The target is an FHA domain-containing protein from unclassified Acidobacteriota.

Target sequence: MTITITVTKGGPSSPLVYQLTQARTSIGRAGGGADIEIDDPQVSALHCAVGVTQDMVRLCDLDSANGTYLNGERVEAAELEHLTEFCLGSTWLVVTIVPKHFNVSENSI

Starting nanobody (VHH), numbered sequentially along the chain like the target: QVQLVESGGGLVQAGGSLRLSCAASGSIFNIVKNGWYRQAPGKERELVAAIMSDGDIIYYADSVKGRFTISRDNAKNTVYLQMNSLKPEDTAVYYCAAKDKTTHERYWGQGTQVTVSS

This is the structural model for those sequences.
């Protein structure tokens, strides 16, 4: 799977696209040391994490001050699908999930 | 109500190992994740590691990556922190925490002291 996080709102440094290359990626406020930094004062320094396994992408809140929101609902954890939107503070993020092309190497066209 | 009880702290030489345990009891059905936090004297409490109730590991602090391992035994309702290659800067009170997925309430243990001598 190729997984990206697109930050679509969060001040003058948006939008930004991050390709996830790790099993666990943290997201938090700029200056807080998270792997993905958000320019939003309502985002916690360590706000949430995105975990990637063989077949699953999971969003987990890391005890943020203002919560992690999916479809307007506060979540502690949720499985993400392609084009799922989630909100941290005033910032909107979108995940994209592109499957591997296991059959792309076919010799017959 | 959820009750968390830590054990396994103590005094250890630098380079040594300890395993912390956190036994959970009470109304634990809705607990979705557990974490280990630590607080050194004069410092804020910081998240060290976190694990989902299904065993999926979701976080390690950079300062402990490769040295600490969080795990759980669901049959015993117990979460562990294996701490290897301990350093004096790991000296702190270690707290386990649990989070309710429905109420978003966080529960704390009373903490266990870990002291790493040089």
């Amino acid at each position: 799977m190729t997984i990206t996080i697109t930050v679509t709102k969060g001040g003058p440094s948006s939008p930004l696209v991050y390709q996830l290359t790790q099993a666990r990626t943290s997201i938090g406020r700029a200056g807080g040391g998270a792997d993905i930094e958000i320019d939003d004062p309502q985002v916690s320094a360590l706000h949430c994490a995105v975990g990637v396994t063989q077949d699953m992408v999971r969003l987990c809140d890391l005890d943020s001050a203002n919560g992690t929101y999916l479809n307007g609902e506060r979540v502690e954890a949720a499985e993400l699908e392609h084009l799922t939107e989630f909100c941290l503070g005033s910032t909107w993020l979108v995940v994209t999930i592109v499957p591997k092309h296991f059959n792309v190497s076919e010799n017959s066209i | 109500q959820v009750q968390l009880v830590e054990s396994g702290g103590g005094l250890v030489q630098a380079g040594g190992s300890l395993r912390l345990s956190c036994a959970a009891s009470g109304s634990i059905f809705n607990i979705v994740k557990n974490g280990w936090y630590r607080q050194a004297p004069g410092k804020e409490r910081e998240l060290v590691a976190a694990i989902m109730s299904d065993g999926d590991i979701i976080y390690y602090a950079d300062s402990v990556k490769g040295r600490f391992t969080i795990s759980r035994d669901n049959a015993k309702n117990t979460v562990y922190l294996q701490m290897n290659s301990l350093k004096p800067e790991d000296t702190a009170v270690y707290y386990c925490a649990a989070k309710d997925k429905t109420t978003h309430e966080r529960y704390w243990g009373q903490g266990t002291q870990v002291t790493v001598s040089s």

Every structure and binding outcome described here comes from a predictive model, and none has been measured.

Is it correct to say that Y59R/D100G is predicted to outperform the starting design in binding the target? Incorrect; it underperforms by a wide margin. In the starting design, Y59 in CDR2 rests against target L46 and L62, while D100 in CDR3 only grazes target E76. The model cannot place the variant reliably. A charged arginine seems a poor partner for leucines, though the flexible glycine may also contribute.

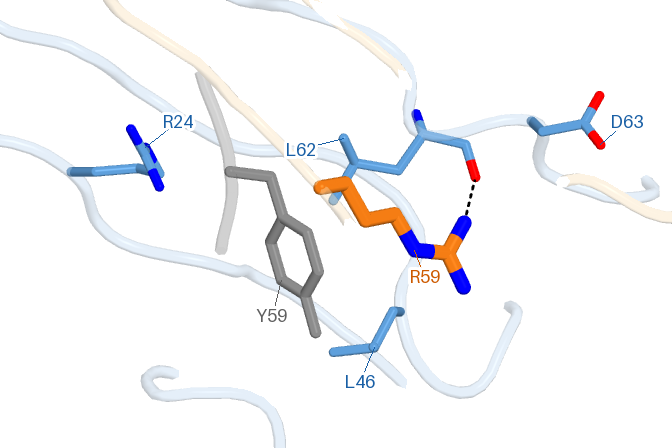
Y59R beside target R24, L46, L62 and D63, with the old side chain gray, the new one orange and target residues blue. Throughout, dashed lines are the polar contacts of just the one model drawn; a bond that most other predictions lack is treated as absent in the text.

Does I58R/Y59F give better predicted affinity than the current lead, which is still the starting design? No, much poorer affinity. Binder I58 in CDR2 lies against target C60 and L62, and the variant has no dependable bound structure. Phenylalanine keeps the ring of Y59 and drops only its hydroxyl, so the larger chemical change is the charge brought to a nonpolar contact at 58.

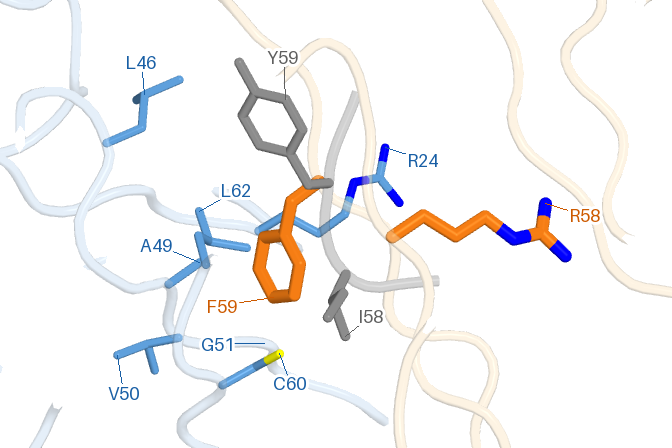
Y59F and I58R with target R24, L46, A49, V50, G51, C60 and L62.

Is I58K/R106I harmful or helpful to modelled binding? Very harmful, apparently. Lysine again puts a positive charge where isoleucine meets target C60 and L62, and R106I in CDR3 gives up a salt bridge to target D63. No convincing complex emerges, and either substitution could be responsible.

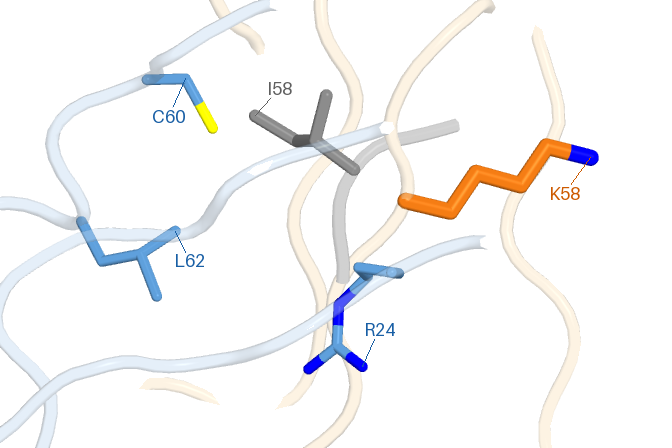
I58K near target R24, C60 and L62.

Is Y59L/K101W expected to make the nanobody a weaker binder? Yes, far weaker. It docks in a different orientation, with binder L59 touching target A45 and L46 but no longer L62. K101 in CDR3 only skims target E76, whereas W101 settles on target R24, A49, V50, G51 and C60. The tryptophan may be drawn to a surface that CDR2 otherwise partly covers, so its new contacts need not mean a better fit.

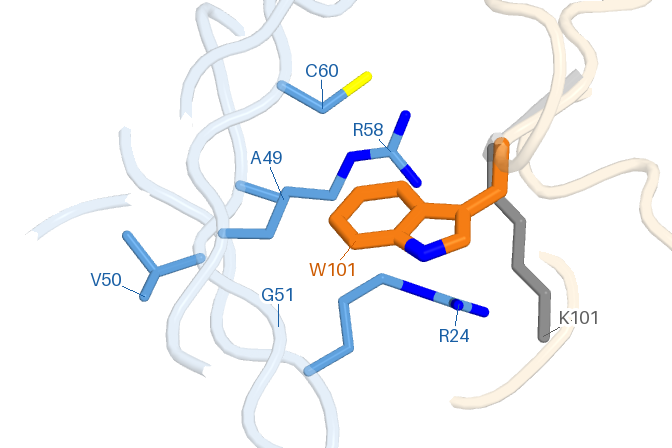
K101W with target R24, A49, V50, G51, R58 and C60, the old binder overlaid on the new pose.

Is A50F/Y59P predicted to be worse at binding than the current lead? Yes, it is much worse. A50 in CDR2 sits just within reach of target L62, and a phenylalanine may crowd it. Proline removes the ring that covers target L46 and L62 and restricts the backbone. The model finds no trustworthy arrangement in which to check either idea.

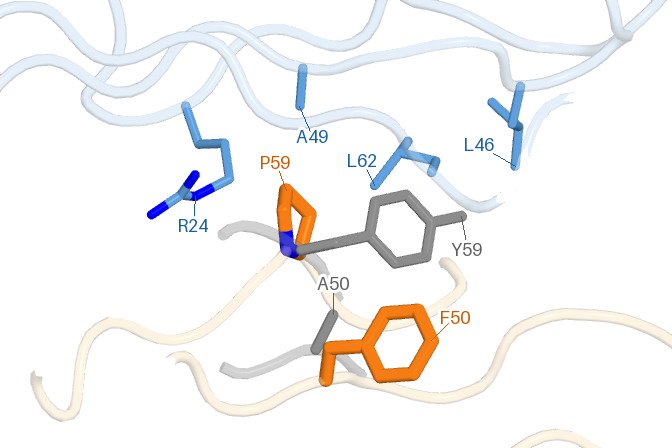
Y59P and A50F beside target R24, L46, A49 and L62.

Is it correct to say that K33R/Y59F outperforms the current lead in predicted binding? Incorrect; it falls far short. K33 in CDR1 hydrogen bonds to the backbone of target D61 and E76 and forms a salt bridge with E76. Both substitutions look conservative, yet the variant's placement is uncertain. Every design that replaces Y59 has fared badly, which suggests that the tyrosine matters, although it is never changed alone.

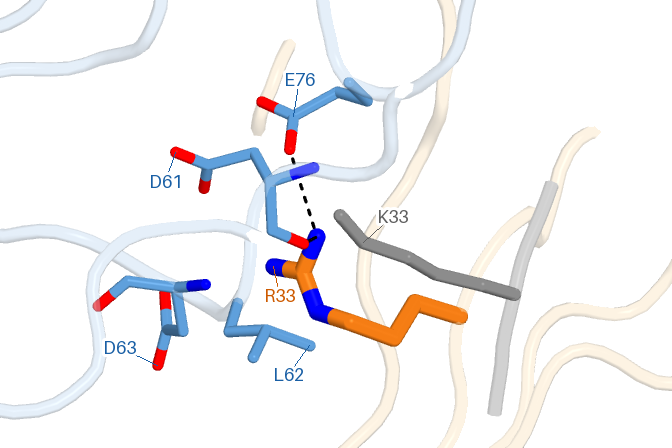
K33R with target D61, L62, D63 and E76.

Does I57F/D100R improve the computed affinity? No, it is much poorer. I57 in CDR2 leans on target R24, while F57 reaches target A49, V50, G51 and C60; R100 remains peripheral. The backbone of binder I58 gains a hydrogen bond to target R24, but K33 loses its bond to the backbone of target E76, framework L47 leaves target L46, and M52 leaves target R58. The bulky ring plausibly makes room at its neighbors' expense.

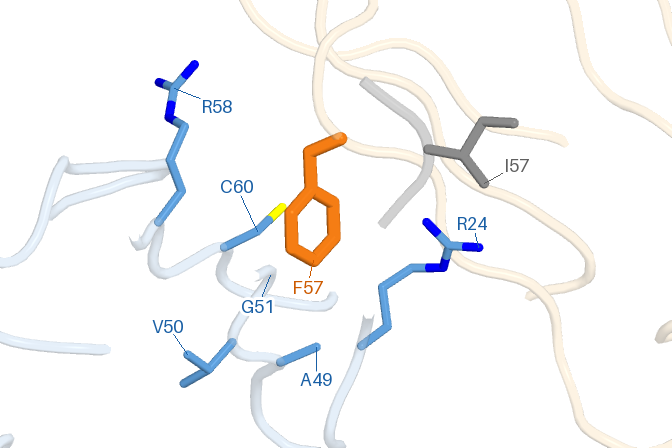
I57F with target R24, A49, V50, G51, R58 and C60.

Is A50I/I58Y predicted to be harmful or helpful? Neither, apparently. I50 makes fuller contact with target L62, and binder Y58 spreads over target R24, A49, G51, R58 and C60, hydrogen bonding to that R58. K33 gains a salt bridge to target D61 but loses its bond to the E76 backbone, and L47 lifts off target L46 and L62. Gains and losses seem to cancel, and the current lead stays.

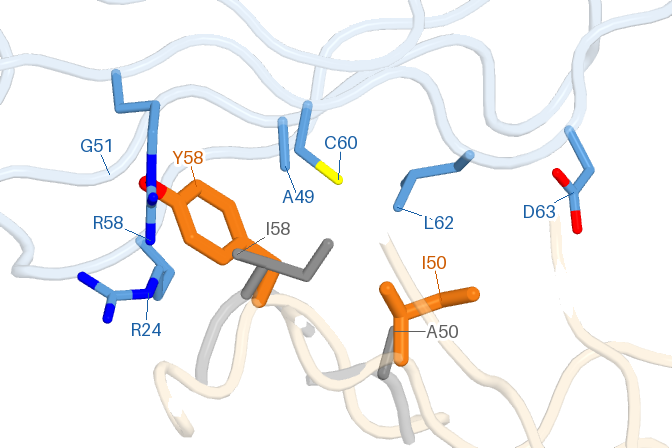
I58Y and A50I among target R24, A49, G51, R58, C60, L62 and D63.

Does M52G/I58V weaken predicted binding? Yes, greatly. M52 in CDR2 covers target R58, C60 and A77, and glycine removes that side chain entirely, while valine trims the neighboring contact at binder position 58. The model cannot settle on a complex, perhaps because too little is left to cover target C60.

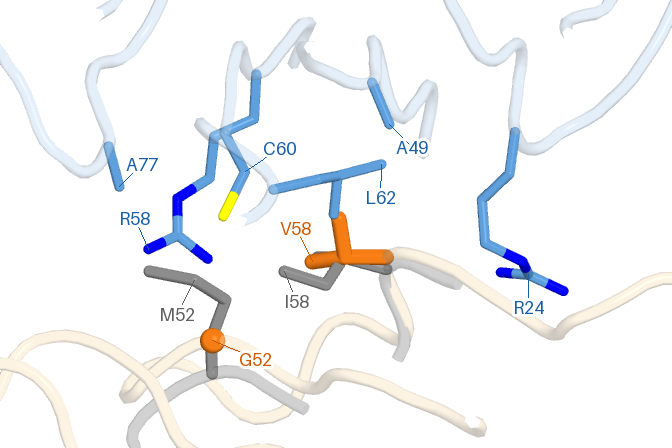
I58V and M52G with target R24, A49, R58, C60, L62 and A77.

Is K33T/I58V expected to be worse at binding than the current lead? No, it is better, and it becomes the current lead. T33 gives up the lysine's bonds to target D61 and E76 and only brushes target C60. V58 keeps C60 but not L62, and M52 slips off target C60 and A77. These losses do not explain the gain. Valine is evidently acceptable here, which casts suspicion on M52G in the previous design.

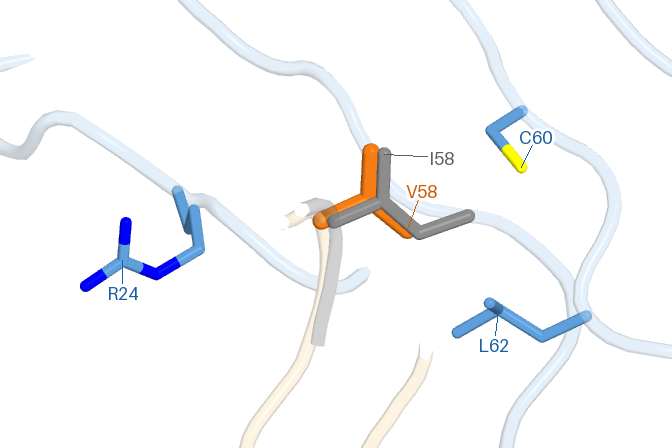
I58V near target R24, C60 and L62.

Is it correct to say that I57P/R106L is predicted to outperform the current lead? Correct; it does, and both substitutions carry forward. P57 has little contact with target R24, and L106 stays against target D63 without the salt bridge. Binder K99 loses a salt bridge to target D61, but M52 returns to target C60 and A77, and V32 in CDR1 also meets A77. Proline may hold CDR2 in a shape that seats these nonpolar groups better, though its effect is not isolated.

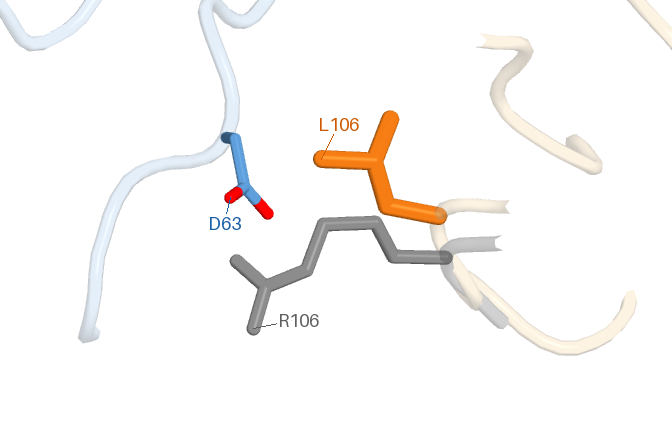
R106L beside target D63.

Does M52F/P57T give better modelled affinity than the current lead? No, far poorer affinity. An aromatic ring replaces the flexible methionine over target C60 and A77, and threonine releases the backbone restraint at 57, near target R24. With no reliable pose for the variant, this result alone cannot separate the two.

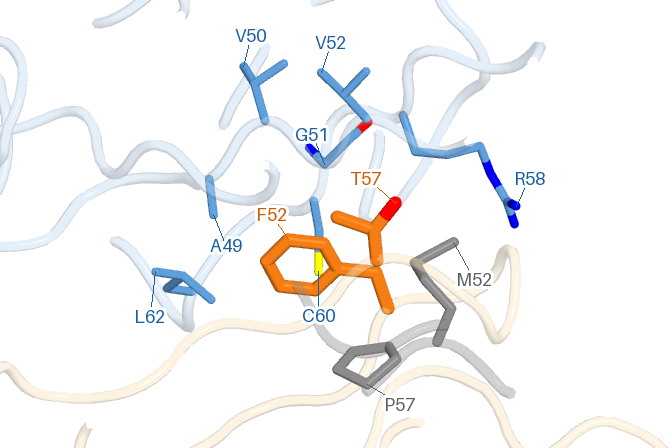
M52F and P57T with target A49, V50, G51, V52, R58, C60 and L62, the variant overlaid on the earlier pose.

Is V58I/K99R harmful or helpful in the prediction? Neither, apparently, so the current lead is kept. Isoleucine touches target C60 just as valine does. R99 in CDR3 preserves the lysine's salt bridges to target D63 and E76, along with its closeness to the like-charged target R74, while K101 loses contact with E76. Either positive side chain seems to suit these acidic residues.

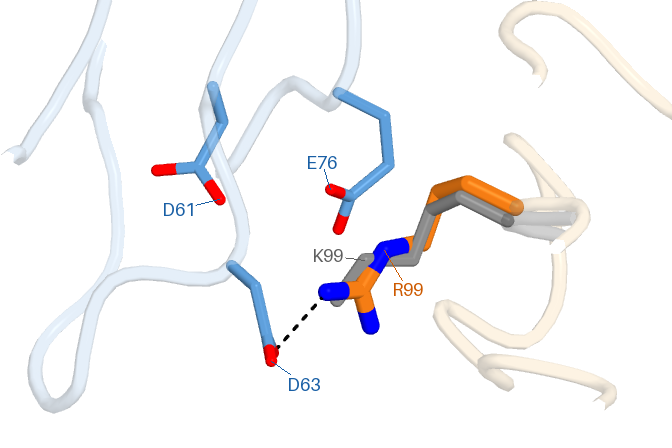
K99R with target D61, D63 and E76.

Is V58I/H104R predicted to make this a weaker binder? Yes, weaker. H104 in CDR3 lies against target R74 and E76 and hydrogen bonds to E76. R104 gains a salt bridge to E76 and a hydrogen bond to the R74 backbone, but brings its own positive charge close to R74. V32 and M52 both lose target A77. Since V58I, still touching target C60, is tolerated in the previous design, the arginine is the likelier cause.

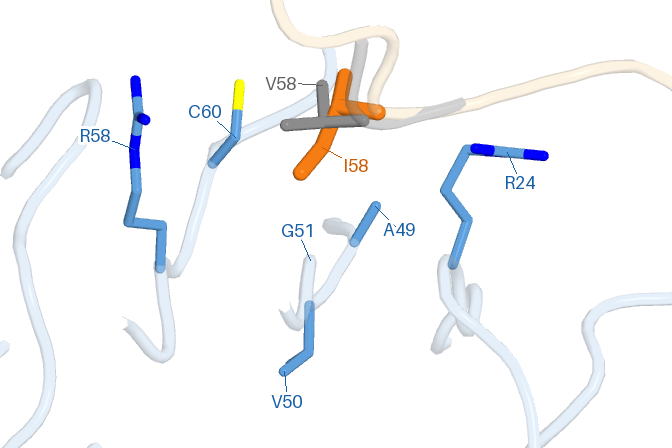
V58I with target R24, A49, V50, G51, R58 and C60.

Is T33Q/D56K worse than the current lead in computed binding? Yes, it is far worse. Q33 trades contact with target C60 for a hydrogen bond to the backbone of target D61, and V32 loses target A77. D56 in CDR2 forms a salt bridge with target R58, whereas K56 merely touches target T53. Reversing the charge near that arginine is a plausible cost, though the glutamine may share the blame.

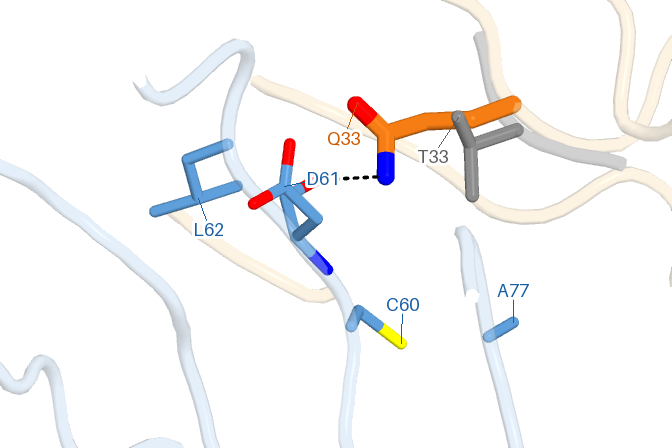
T33Q with target C60, D61, L62 and A77.

Is it correct to say that M52F/L106T outperforms the current lead in modelled binding? Correct; it does, and it takes over as the current lead. F52 keeps the methionine's contacts with target C60 and A77 and extends to target R58 and L59. T106 offers target D63 a hydrogen bond, which leucine cannot. V58 also reaches target A49, while K101 leaves target E76. The same phenylalanine fares badly alongside P57T, so it may need the proline, or P57T may be damaging in itself.

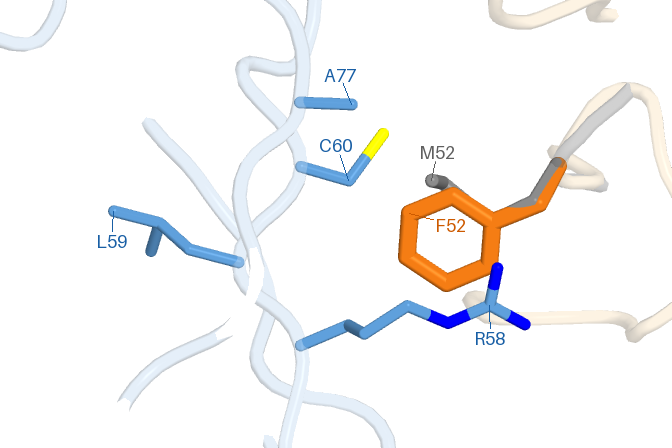
M52F with target R58, L59, C60 and A77.

Does D56H/V58L raise the predicted affinity above the current lead's? No, it lowers it. H56 touches target T53 in place of the salt bridge to target R58. Binder L58 keeps target C60 but loses A49, and F52 withdraws from target L59 and A77. Both the missing charge and the looser nonpolar fit could contribute.

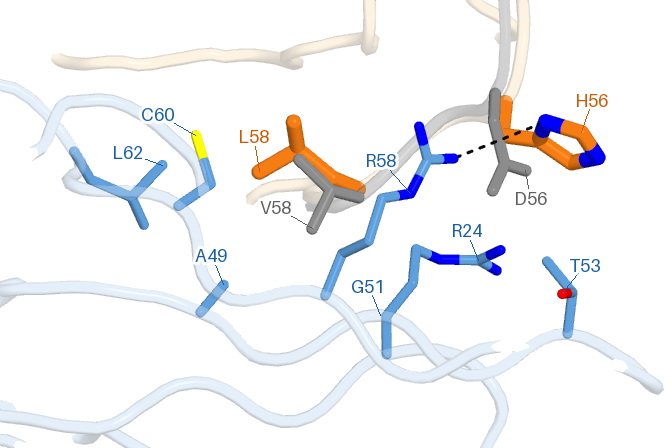
V58L and D56H with target R24, A49, G51, T53, R58, C60 and L62.

Is D100S/K101S expected to be harmful or helpful? Strongly harmful, apparently. Both original CDR3 residues only skirt target E76; S100 instead grazes target A77, and S101 meets target A78. Such small contacts do not account for the drop. The charged pair may help shape the loop that presents K99 and H104.

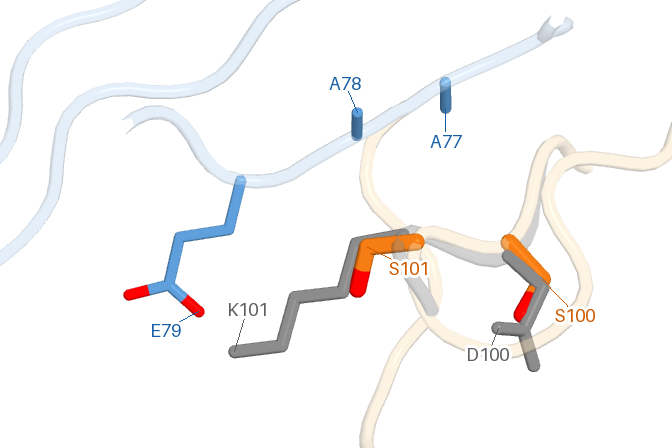
K101S and D100S with target A77, A78 and E79, the old binder overlaid on the new pose.

Does D54Q/V58I make the nanobody a weaker binder in the model? Yes, much weaker. D54 in CDR2 also forms a salt bridge with target R58, which neutral glutamine cannot do, and isoleucine adds bulk where valine meets target A49 and C60. The variant cannot be positioned with confidence. As V58I is tolerated earlier, albeit before F52 arrives, the lost charge is the stronger suspect.

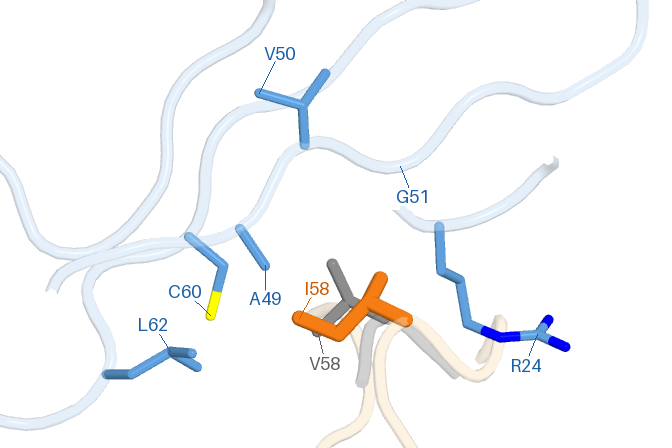
V58I with target R24, A49, V50, G51, C60 and L62, the variant overlaid on the earlier pose.

The best design overall carries K33T/M52F/I57P/I58V/R106T. It is predicted to bind far better than the starting nanobody, with a confidently modelled interface.

Final sequence: QVQLVESGGGLVQAGGSLRLSCAASGSIFNIVTNGWYRQAPGKERELVAAIFSDGDPVYYADSVKGRFTISRDNAKNTVYLQMNSLKPEDTAVYYCAAKDKTTHETYWGQGTQVTVSS

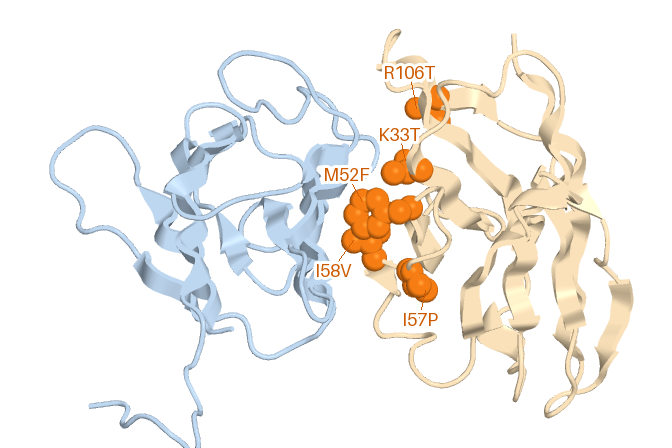
The whole final complex, with the target pale blue, the binder pale orange and side chains that differ from the start as orange spheres.

Because the substitutions come in pairs, preferences at single positions are inferences. The predictions favor close, uncharged cover of the target surface around A49, C60 and A77, supplied by binder V32, T33, F52 and V58. Position 52 appears to need a sizeable hydrophobic side chain, with phenylalanine best supported alongside P57. Valine suits 58, where isoleucine and tyrosine can be tolerated. Binder Y59 and framework L47 cover target L46 and L62, and framework Y60 rests on target R24.

Around this core, the predictions favor matched polar groups: acidic D54 and D56 facing target R58, a positive side chain at 99 between target D63 and E76, histidine at 104 beside target R74 and E76, and a hydrogen bond from T106 to target D63. They argue against replacing Y59, putting glycine at 52 or a positive charge at 58, removing either CDR2 aspartate, placing arginine at 104, adding bulky rings at 57 or 101, and disturbing D100 and K101, however peripheral those two look.